# Nanobody variants against a DUF4325 domain-containing protein

The target was a DUF4325 domain-containing protein from Bacteroidota.

Target sequence: MSTIIIREIIKGDIAVSTSDGDLIHDLITDYLKKNETVAVDFEGISIMTTAFLNAAIGQLYSNPTYSDDFLNKYLNLKNVAKEDRILFSEVVKRAKEYFRDKDRFEDSTNSIINGD

Starting nanobody, numbered sequentially along the chain: QWQLVESGGGLVQAGGSLRLSCTASGFTVSIDLMGWYRQTAGNEREWVAFIYSGGRTVYADSVKGRFTISRDNAKNTVYLQMNSLKPEDTAVYYCAAYIDRESGPLYYNDAYWGQGTPVTVSS

Backbone model:
Amino acid sequence: MSTIIIREIIKGDIAVSTSDGDLIHDLITDYLKKNETVAVDFEGISIMTTAFLNAAIGQLYSNPTYSDDFLNKYLNLKNVAKEDRILFSEVVKRAKEYFRDKDRFEDSTNSIINGD
Amino acid sequence: QWQLVESGGGLVQAGGSLRLSCTASGFTVSIDLMGWYRQTAGNEREWVAFIYSGGRTVYADSVKGRFTISRDNAKNTVYLQMNSLKPEDTAVYYCAAYIDRESGPLYYNDAYWGQGTPVTVSS
């Protein structure tokens, strides 16, 4: 199983930007597209924001390509500090709510526009 | 017209103290994280201390025990109390803010920077 070490990729211990998050996301999807397992290692990250987490991880849960079962099987998150777990919960919850609302929005839009 | 307004920098003797402040104005969404970076000549900015809106603080190892960050959410202001200052603390100190924008289910923050306030610690 390949491991993405965040602090090595972003060259520091501050995971706060969307650009760094997108970089991690792209590396993750390189493995997922090939149906390969990947671990993401949070060891040594001192500061983490919802912006980084949304970009790196949240995008995966709001993407209809990757089911929850697929992500549970292929994506492993390692060394997440206890203090940061609440940020993860919020990010994943909101990403899944978008996916659920997106499906309902598309159904509602088709009903309203439908005759088009 | 978003602004971060810093104050409190200056010249101080080693062993002395300074208190920096940074007030955020013009933001229409909540600020998730505020804090301070510093930069010495010829080097990259390095983080110093940050405080989350909920009050959790994080400090760089080089300042732990000497610096204290605090936040007044009603004023959108953070304070950095710098005690037991050393010549190595000489730098330009930059306030930074990270906001949480609701643009659908994925949140992302733009980083906002102050203009910097110089701190010189003489021996």

All structures and binding effects here were predicted by computation, not measured in experiments.

1. Tyr98→Phe, in the nanobody's CDR3 loop, was predicted to be strongly deleterious. The tyrosine had rested against target Val16, and the mutant could not be placed on the target with confidence. Only a hydroxyl group was removed, which suggests that it mattered, although the Val16 contact alone did not explain why.

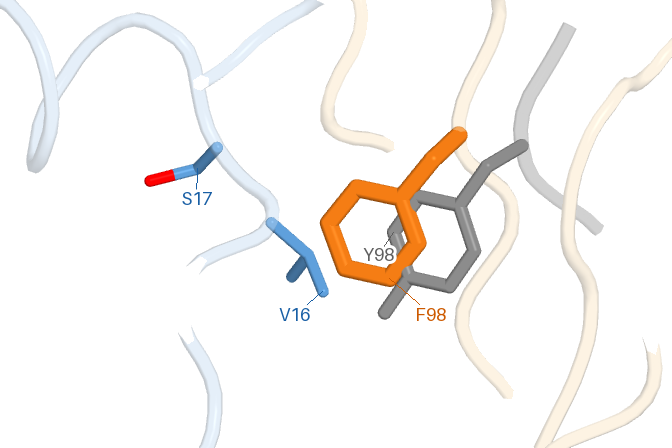
Tyr98→Phe beside target Val16 and Ser17, with the old side chain in gray, the new one in orange and target residues in blue. These views use one predicted model apiece and draw its polar contacts as dashes; the text follows the consensus of the predictions, so the two can differ.

2. Leu106→Arg, also in CDR3, was predicted to boost binding. Leucine had made no lasting contact with the target, whereas arginine formed a salt bridge with target Asp22. A long, positively charged side chain probably suited this acidic spot, and the mutant became the best design so far.

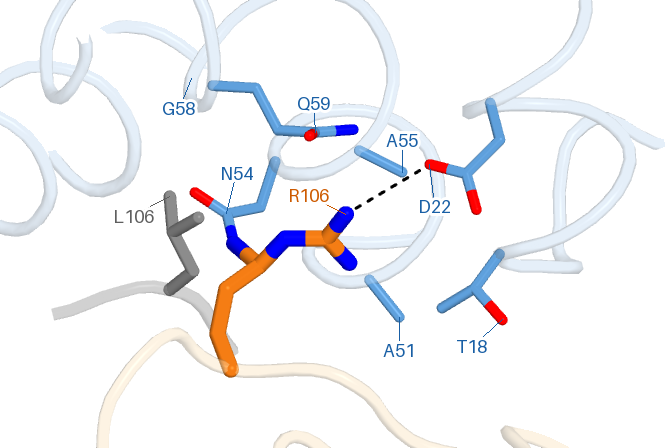
Leu106→Arg with nearby target residues, including Thr18, Asp22, Asn54 and Gln59.

3. With Tyr52→Ile + Arg106→Val, the modelled interaction got much weaker, and no reliable binding arrangement emerged. Tyr52 in CDR2 had hydrogen-bonded to the backbone of target Met48, and Arg106 had paired with target Asp22. Neither hydrophobic replacement can make such bonds, so either could have contributed.

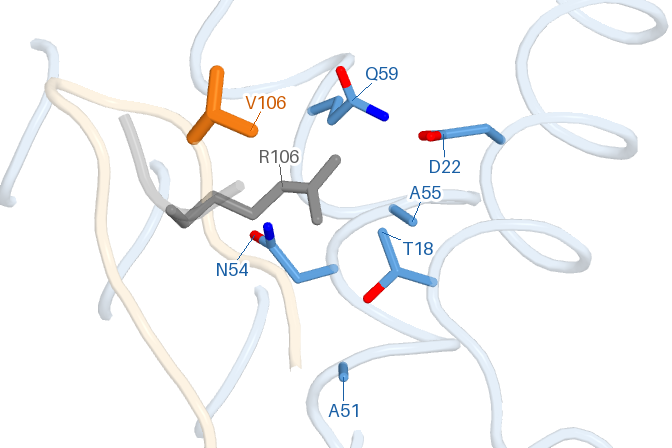
Arg106→Val near target Thr18, Asp22, Asn54 and Gln59.

4. Tyr98→Gly + Tyr108→Asn, both in CDR3, was expected to reduce affinity sharply. Tyr98 had lain against target Val16, while the backbone of Tyr108 had hydrogen-bonded to target Thr18. The mutant's position on the target was uncertain. Removing the ring at position 98 was a plausible cause, though not separable from the second substitution.

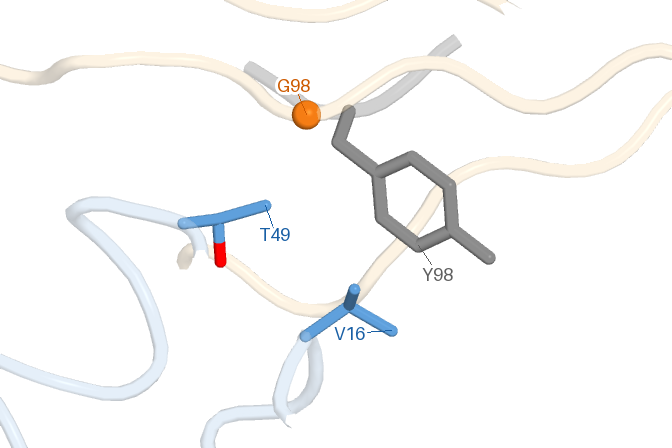
Tyr98→Gly beside target Val16 and Thr49.

5. The modelled interface deteriorated severely with Tyr98→Arg + Asp100→Leu, leaving no trustworthy complex. In CDR3, Asp100 had made a hydrogen bond to target Thr50 and a salt bridge with target Arg94, neither of which a leucine side chain can supply. Arginine, meanwhile, brought a charge to where the tyrosine had met the target's hydrophobic Val16.

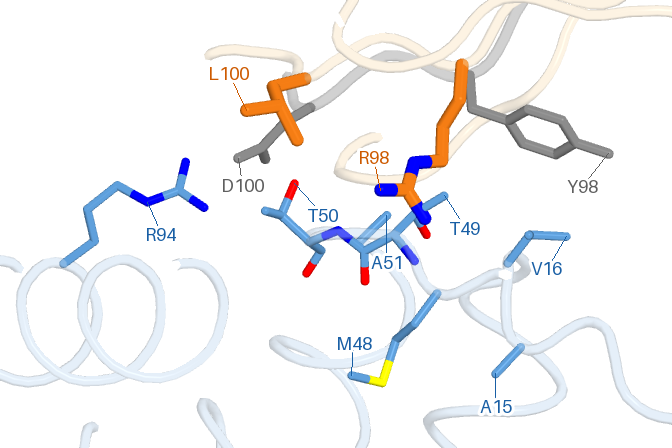
Tyr98→Arg + Asp100→Leu laid onto the earlier design's pose, near target Val16, Thr50 and Arg94.

6. Asp32→Tyr + Asp110→Glu was predicted to diminish binding. Asp32 in CDR1 had only grazed target Thr49 and Thr50, and Asp110 in CDR3 had sat against target Ser17. Neither replacement held a steady contact, perhaps because larger side chains fitted less well. A new hydrogen bond from the backbone of binder Tyr107 to target Asn54 did not compensate.

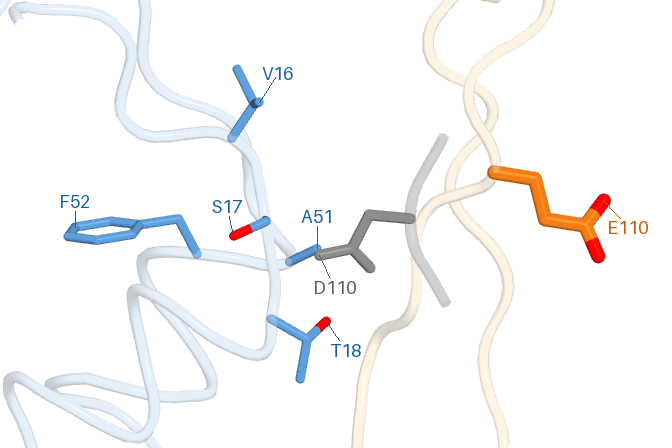
Asp110→Glu near target Val16, Ser17, Thr18 and Ala51.

7. Phe50→Pro + Tyr98→Phe was predicted to be highly deleterious, and the nanobody had no convincing placement. Phe50 in CDR2 had covered target Ile47, a hydrophobic contact that proline is poorly shaped to replace. However, Tyr98→Phe, next to target Val16, had already been very damaging alone, so the cost of the proline remained unknown.

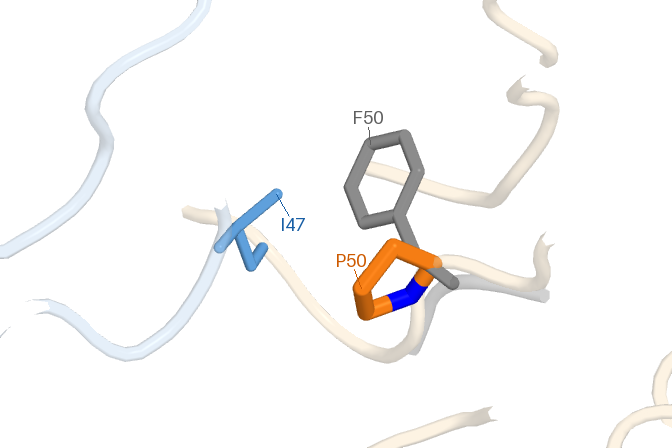
Phe50→Pro laid onto the earlier design's pose, beside target Ile47.

8. The modelled interaction got weaker with Tyr52→Arg + Pro105→Ala. Arg52 kept the hydrogen bond to the target's Met48 backbone, and Ala105 in CDR3 still touched the target's own Tyr98. Around target Ile47, however, binder Arg52 and Leu33 gained contact while Trp47 and Phe50 lost it. Giving up that aromatic packing may have outweighed a new salt bridge between binder Arg56 and target Glu83.

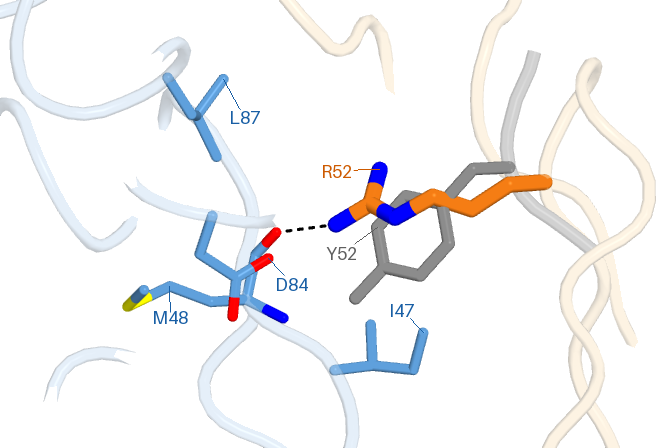
Tyr52→Arg among target Ile47, Met48, Asp84 and Leu87.

9. Ile99→Val + Glu102→Pro, in CDR3, was expected to enhance affinity. Position 99 had no persistent target contact before or after, and Pro102 merely brushed target Arg94, with which the glutamate had formed a salt bridge. These contacts did not explain the gain, though proline may have restrained the loop in a useful shape. Both substitutions were carried forward with Arg106.

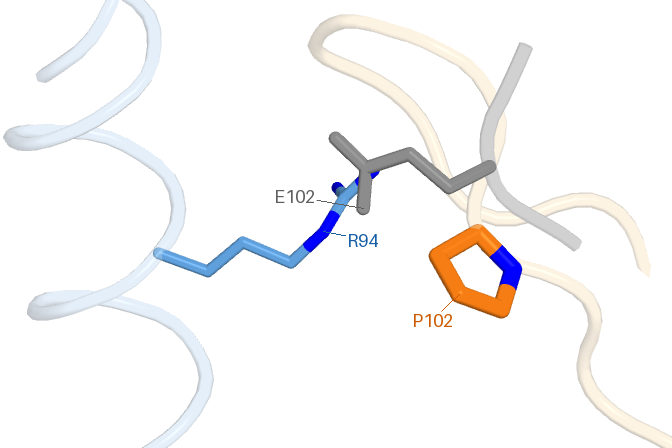
Glu102→Pro beside target Arg94.

10. Arg56→Tyr, in CDR2, was predicted to be deleterious. Tyrosine preserved the packing against target Glu83 but gave up the salt bridge with target Asp84, and binder Val58 lost its packing against target Ile47. This acidic patch appeared to prefer a positive charge to a neutral ring.

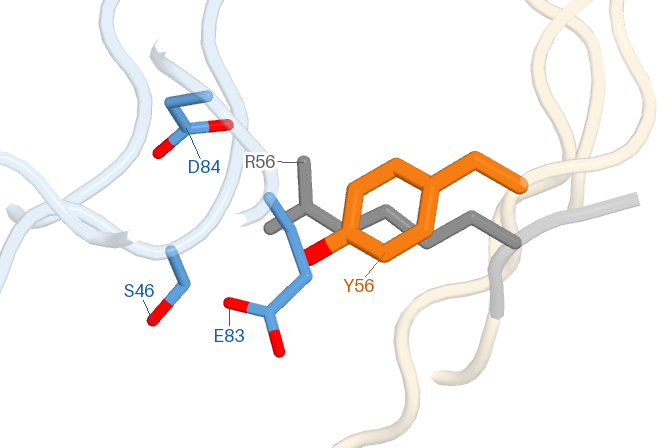
Arg56→Tyr near target Ser46, Glu83 and Asp84.

11. Pro105→Tyr + Arg106→Leu was predicted to diminish binding greatly. Tyr105 lay against target Ser62 and Tyr98 but lacked the proline's backbone hydrogen bond to target Asn54. Leu106 only skimmed that asparagine, whereas arginine had bonded to target Asp22 and Gln59. The nanobody shifted, bringing its Tyr98 against target Thr49 and pulling its Tyr107 off target Thr50, Ala51 and Asn54. The added packing apparently could not replace what was lost.

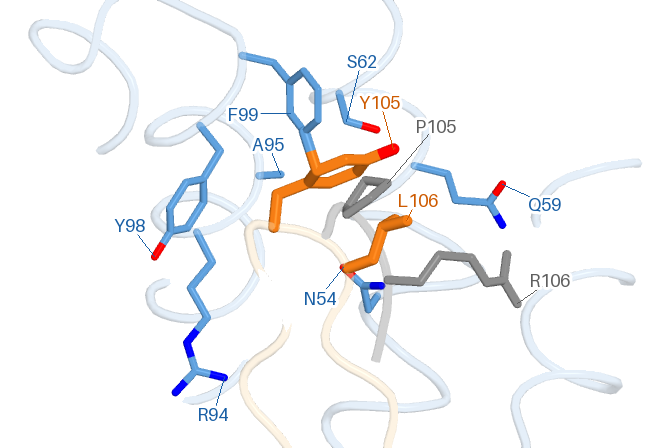
Pro105→Tyr + Arg106→Leu near target Asn54, Gln59, Ser62 and Tyr98.

12. With Ser103→Pro + Tyr108→Met, both in CDR3, the modelled interface improved greatly. Serine had scarcely reached target Arg94, but proline nestled against Asn54, Arg94, Ala95 and Tyr98 on the target's helices. Met108 made no steady contact, where tyrosine had grazed target Ala51. As the nanobody repositioned, its Asp32 hydrogen-bonded to target Thr50 and its Leu33 and Tyr98 met target Thr49, while its Val58 and Pro105 lost contacts. The proline's fit offered a plausible explanation, but neither substitution was tested alone. Both joined the best design so far.

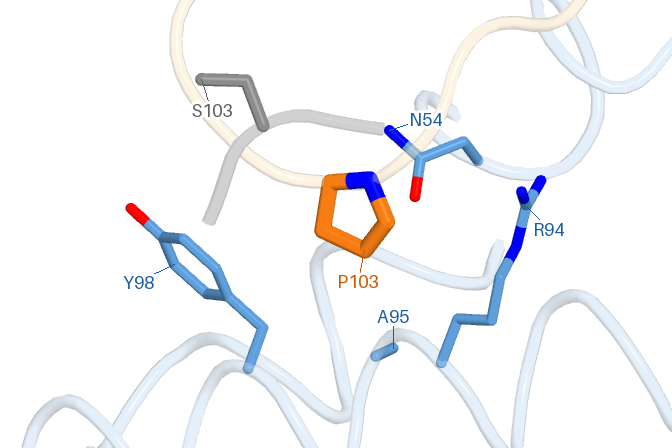
Ser103→Pro with the old binder laid onto the new pose, among target Asn54, Arg94, Ala95 and Tyr98.

13. Tyr98→Lys + Arg106→Thr was expected to reduce affinity substantially. Lysine still reached target Val16 and Thr49, and binder Val58 regained target Ile47, but threonine lost both the packing against target Thr18 and the salt bridge with target Asp22. The missing charge pair probably contributed, and a flexible lysine may also have been a poor stand-in for a flat ring.

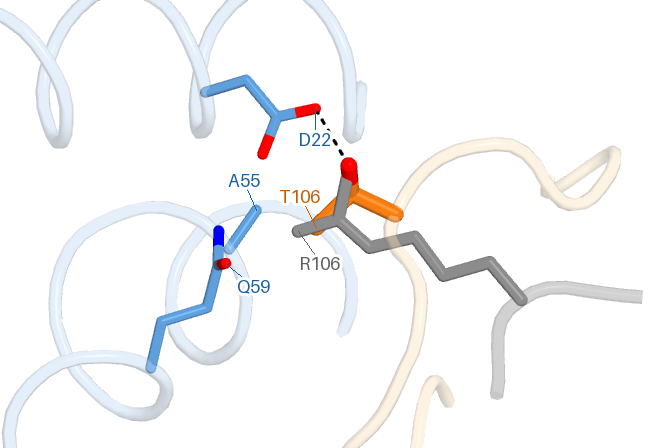
Arg106→Thr with the old binder laid onto the new pose, near target Asp22, Ala55 and Gln59.

14. Asp32→His + Val58→Leu made the modelled interaction far weaker, with no dependable fit to the target. Asp32 had hydrogen-bonded to target Thr50, while Val58 in CDR2 had lightly touched target Ser46 and Ile47. Both replacements were bulkier, so crowding was possible, but there were no reliable new contacts to confirm it.

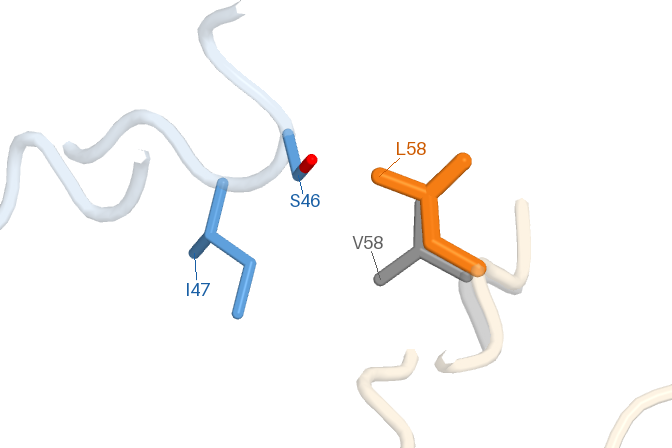
Val58→Leu laid onto the earlier design's pose, beside target Ser46 and Ile47.

15. The modelled interface deteriorated with Arg101→Val + Pro103→His in CDR3. Val101 kept the backbone hydrogen bond to target Thr50 and the packing against Ala51, and added a backbone bond to target Arg94. His103 hydrogen-bonded to target Asn54 and Ser62 and retained the proline's packing partners except Arg94. Elsewhere, binder Leu33 left target Thr49 and binder Asp110 left target Ser17, so the extra hydrogen bonds may have come at the expense of overall fit.

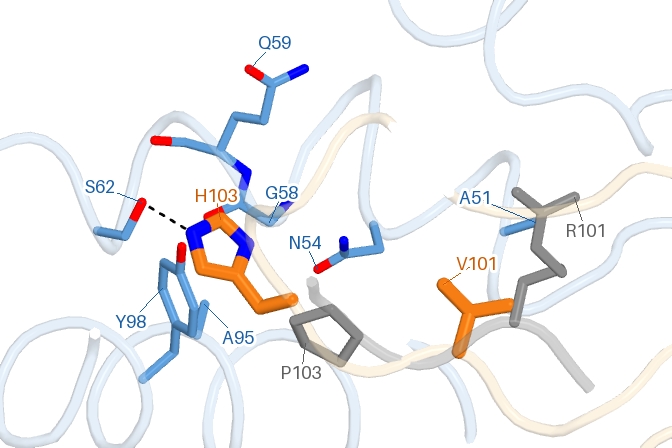
Arg101→Val + Pro103→His near target Ala51, Asn54, Ser62 and Tyr98.

16. Tyr98→Gly on its own was predicted to be severely deleterious. The tyrosine had by now been lying against both Val16 and Thr49 of the target, and without it the complex could not be modelled confidently. Glycine probably left a gap between these two loop residues and may also have loosened CDR3.

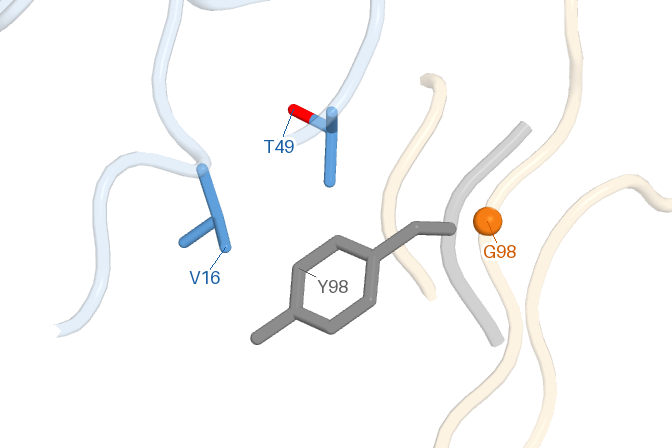
Tyr98→Gly laid onto the earlier design's pose, beside target Val16 and Thr49.

17. Val58→His + Arg106→Leu was predicted to diminish binding. Histidine engaged target Ser46 and Ile47 more closely than valine, hydrogen-bonding to the serine's backbone, and binder Arg56 and Arg101 also gained contacts. Leucine, however, let go of target Thr18 and Asp22, while binder Asp32, Leu33 and Tyr37 lost their contacts with target Thr50, Thr49 and Ile14, respectively. Those losses seemingly outweighed the gains.

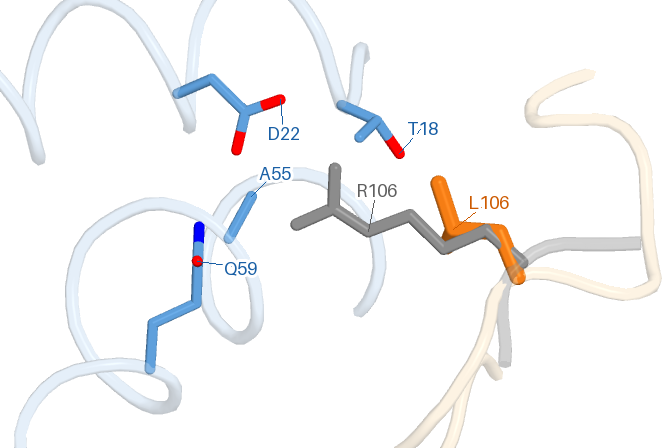
Arg106→Leu near target Thr18, Asp22, Ala55 and Gln59.

18. Asp32→His + Asp100→Gln was expected to reduce affinity markedly. His32 lost the hydrogen bond to target Thr50. The neutral Gln100 bonded to that threonine through its backbone but had no salt bridge with target Arg94. The nanobody moved, its Arg101, Pro103 and Arg106 each shedding a packing contact as its Tyr107 met target Asn54. One or both aspartates had probably helped hold it in position.

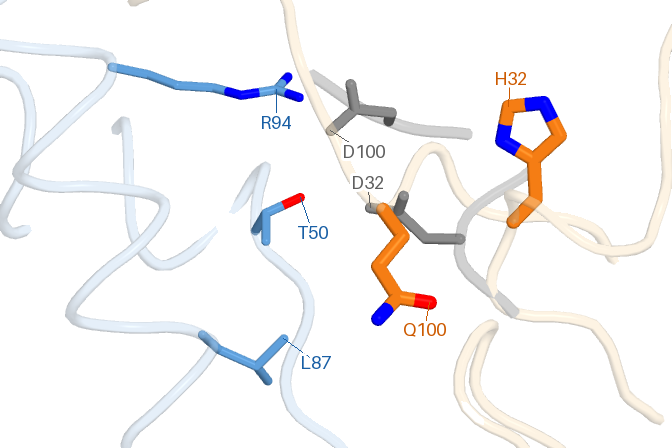
Asp32→His + Asp100→Gln near target Thr50, Leu87 and Arg94.

19. With Tyr52→Arg + Asp110→Lys, the modelled interaction became much weaker, and the nanobody's placement was unreliable. Tyr52 had bonded to the target's Met48 backbone. Asp110 had tucked against target Ser17, Thr18 and Ala51, hydrogen-bonding to both the backbone and side chain of Thr18. A long, positive lysine seemed ill suited to that niche, although Arg52 could have shared the blame.

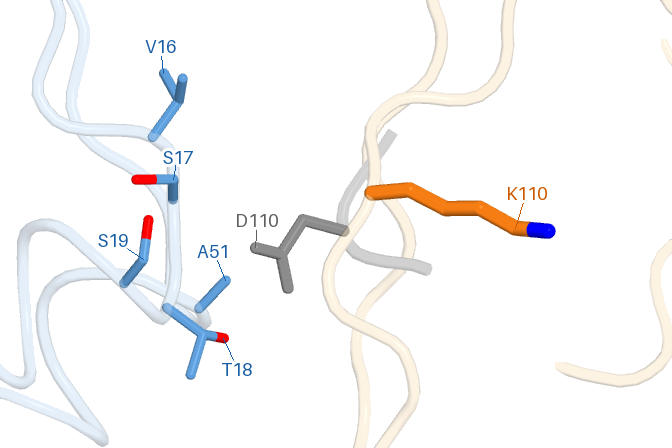
Asp110→Lys laid onto the earlier design's pose, near target Ser17, Thr18 and Ala51.

The best design overall was mutant 12, which carried Ile99→Val + Glu102→Pro + Ser103→Pro + Leu106→Arg + Tyr108→Met. It was predicted to bind far better than the starting nanobody, and its interface was modelled with confidence.

Final sequence: QWQLVESGGGLVQAGGSLRLSCTASGFTVSIDLMGWYRQTAGNEREWVAFIYSGGRTVYADSVKGRFTISRDNAKNTVYLQMNSLKPEDTAVYYCAAYVDRPPGPRYMNDAYWGQGTPVTVSS

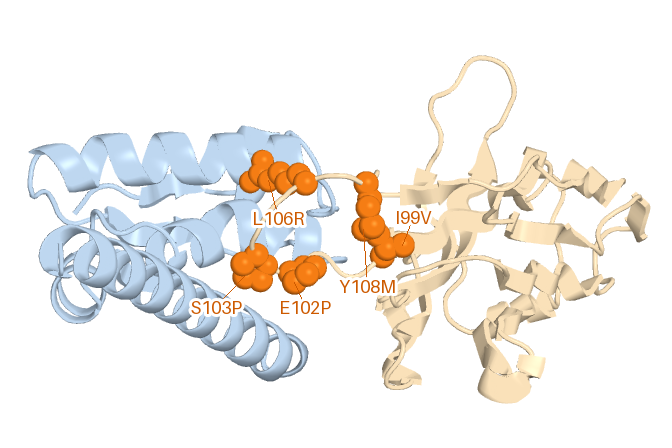
The whole final complex, with the target in pale blue, the binder in pale orange and side chains that differ from the start as orange spheres.

For this target, the predictions favored a binder with matching charges: Arg106 facing target Asp22, Arg56 facing target Asp84, and Asp100 facing target Arg94. Single substitutions supported both arginines, whereas the evidence for Asp100 came from pairs. Paired substitutions likewise pointed to short hydrogen-bond acceptors at binder positions 32 and 110, where aspartates met target Thr50 and Thr18, respectively.

The predictions also favored aromatic side chains against the target's loops, most clearly binder Tyr98 on target Val16 and Thr49, where even phenylalanine fell far short. Binder Tyr37, Trp47 and Phe50 between them covered target Ile14 and Ile47, and binder Tyr52 bonded to the target's Met48 backbone. Toward the target's helices, the preferred CDR3 carried compact, rigid prolines at 102 and 103, which arrived together with Val99 and Met108.

The modelled results argued against replacing binder Tyr98, neutralizing the three charge pairs, or putting larger residues at 32 and 110. They also cautioned against judging a substitution by its new contacts alone, since several mutants gained bonds in one place, lost packing in another, and were predicted to bind less well.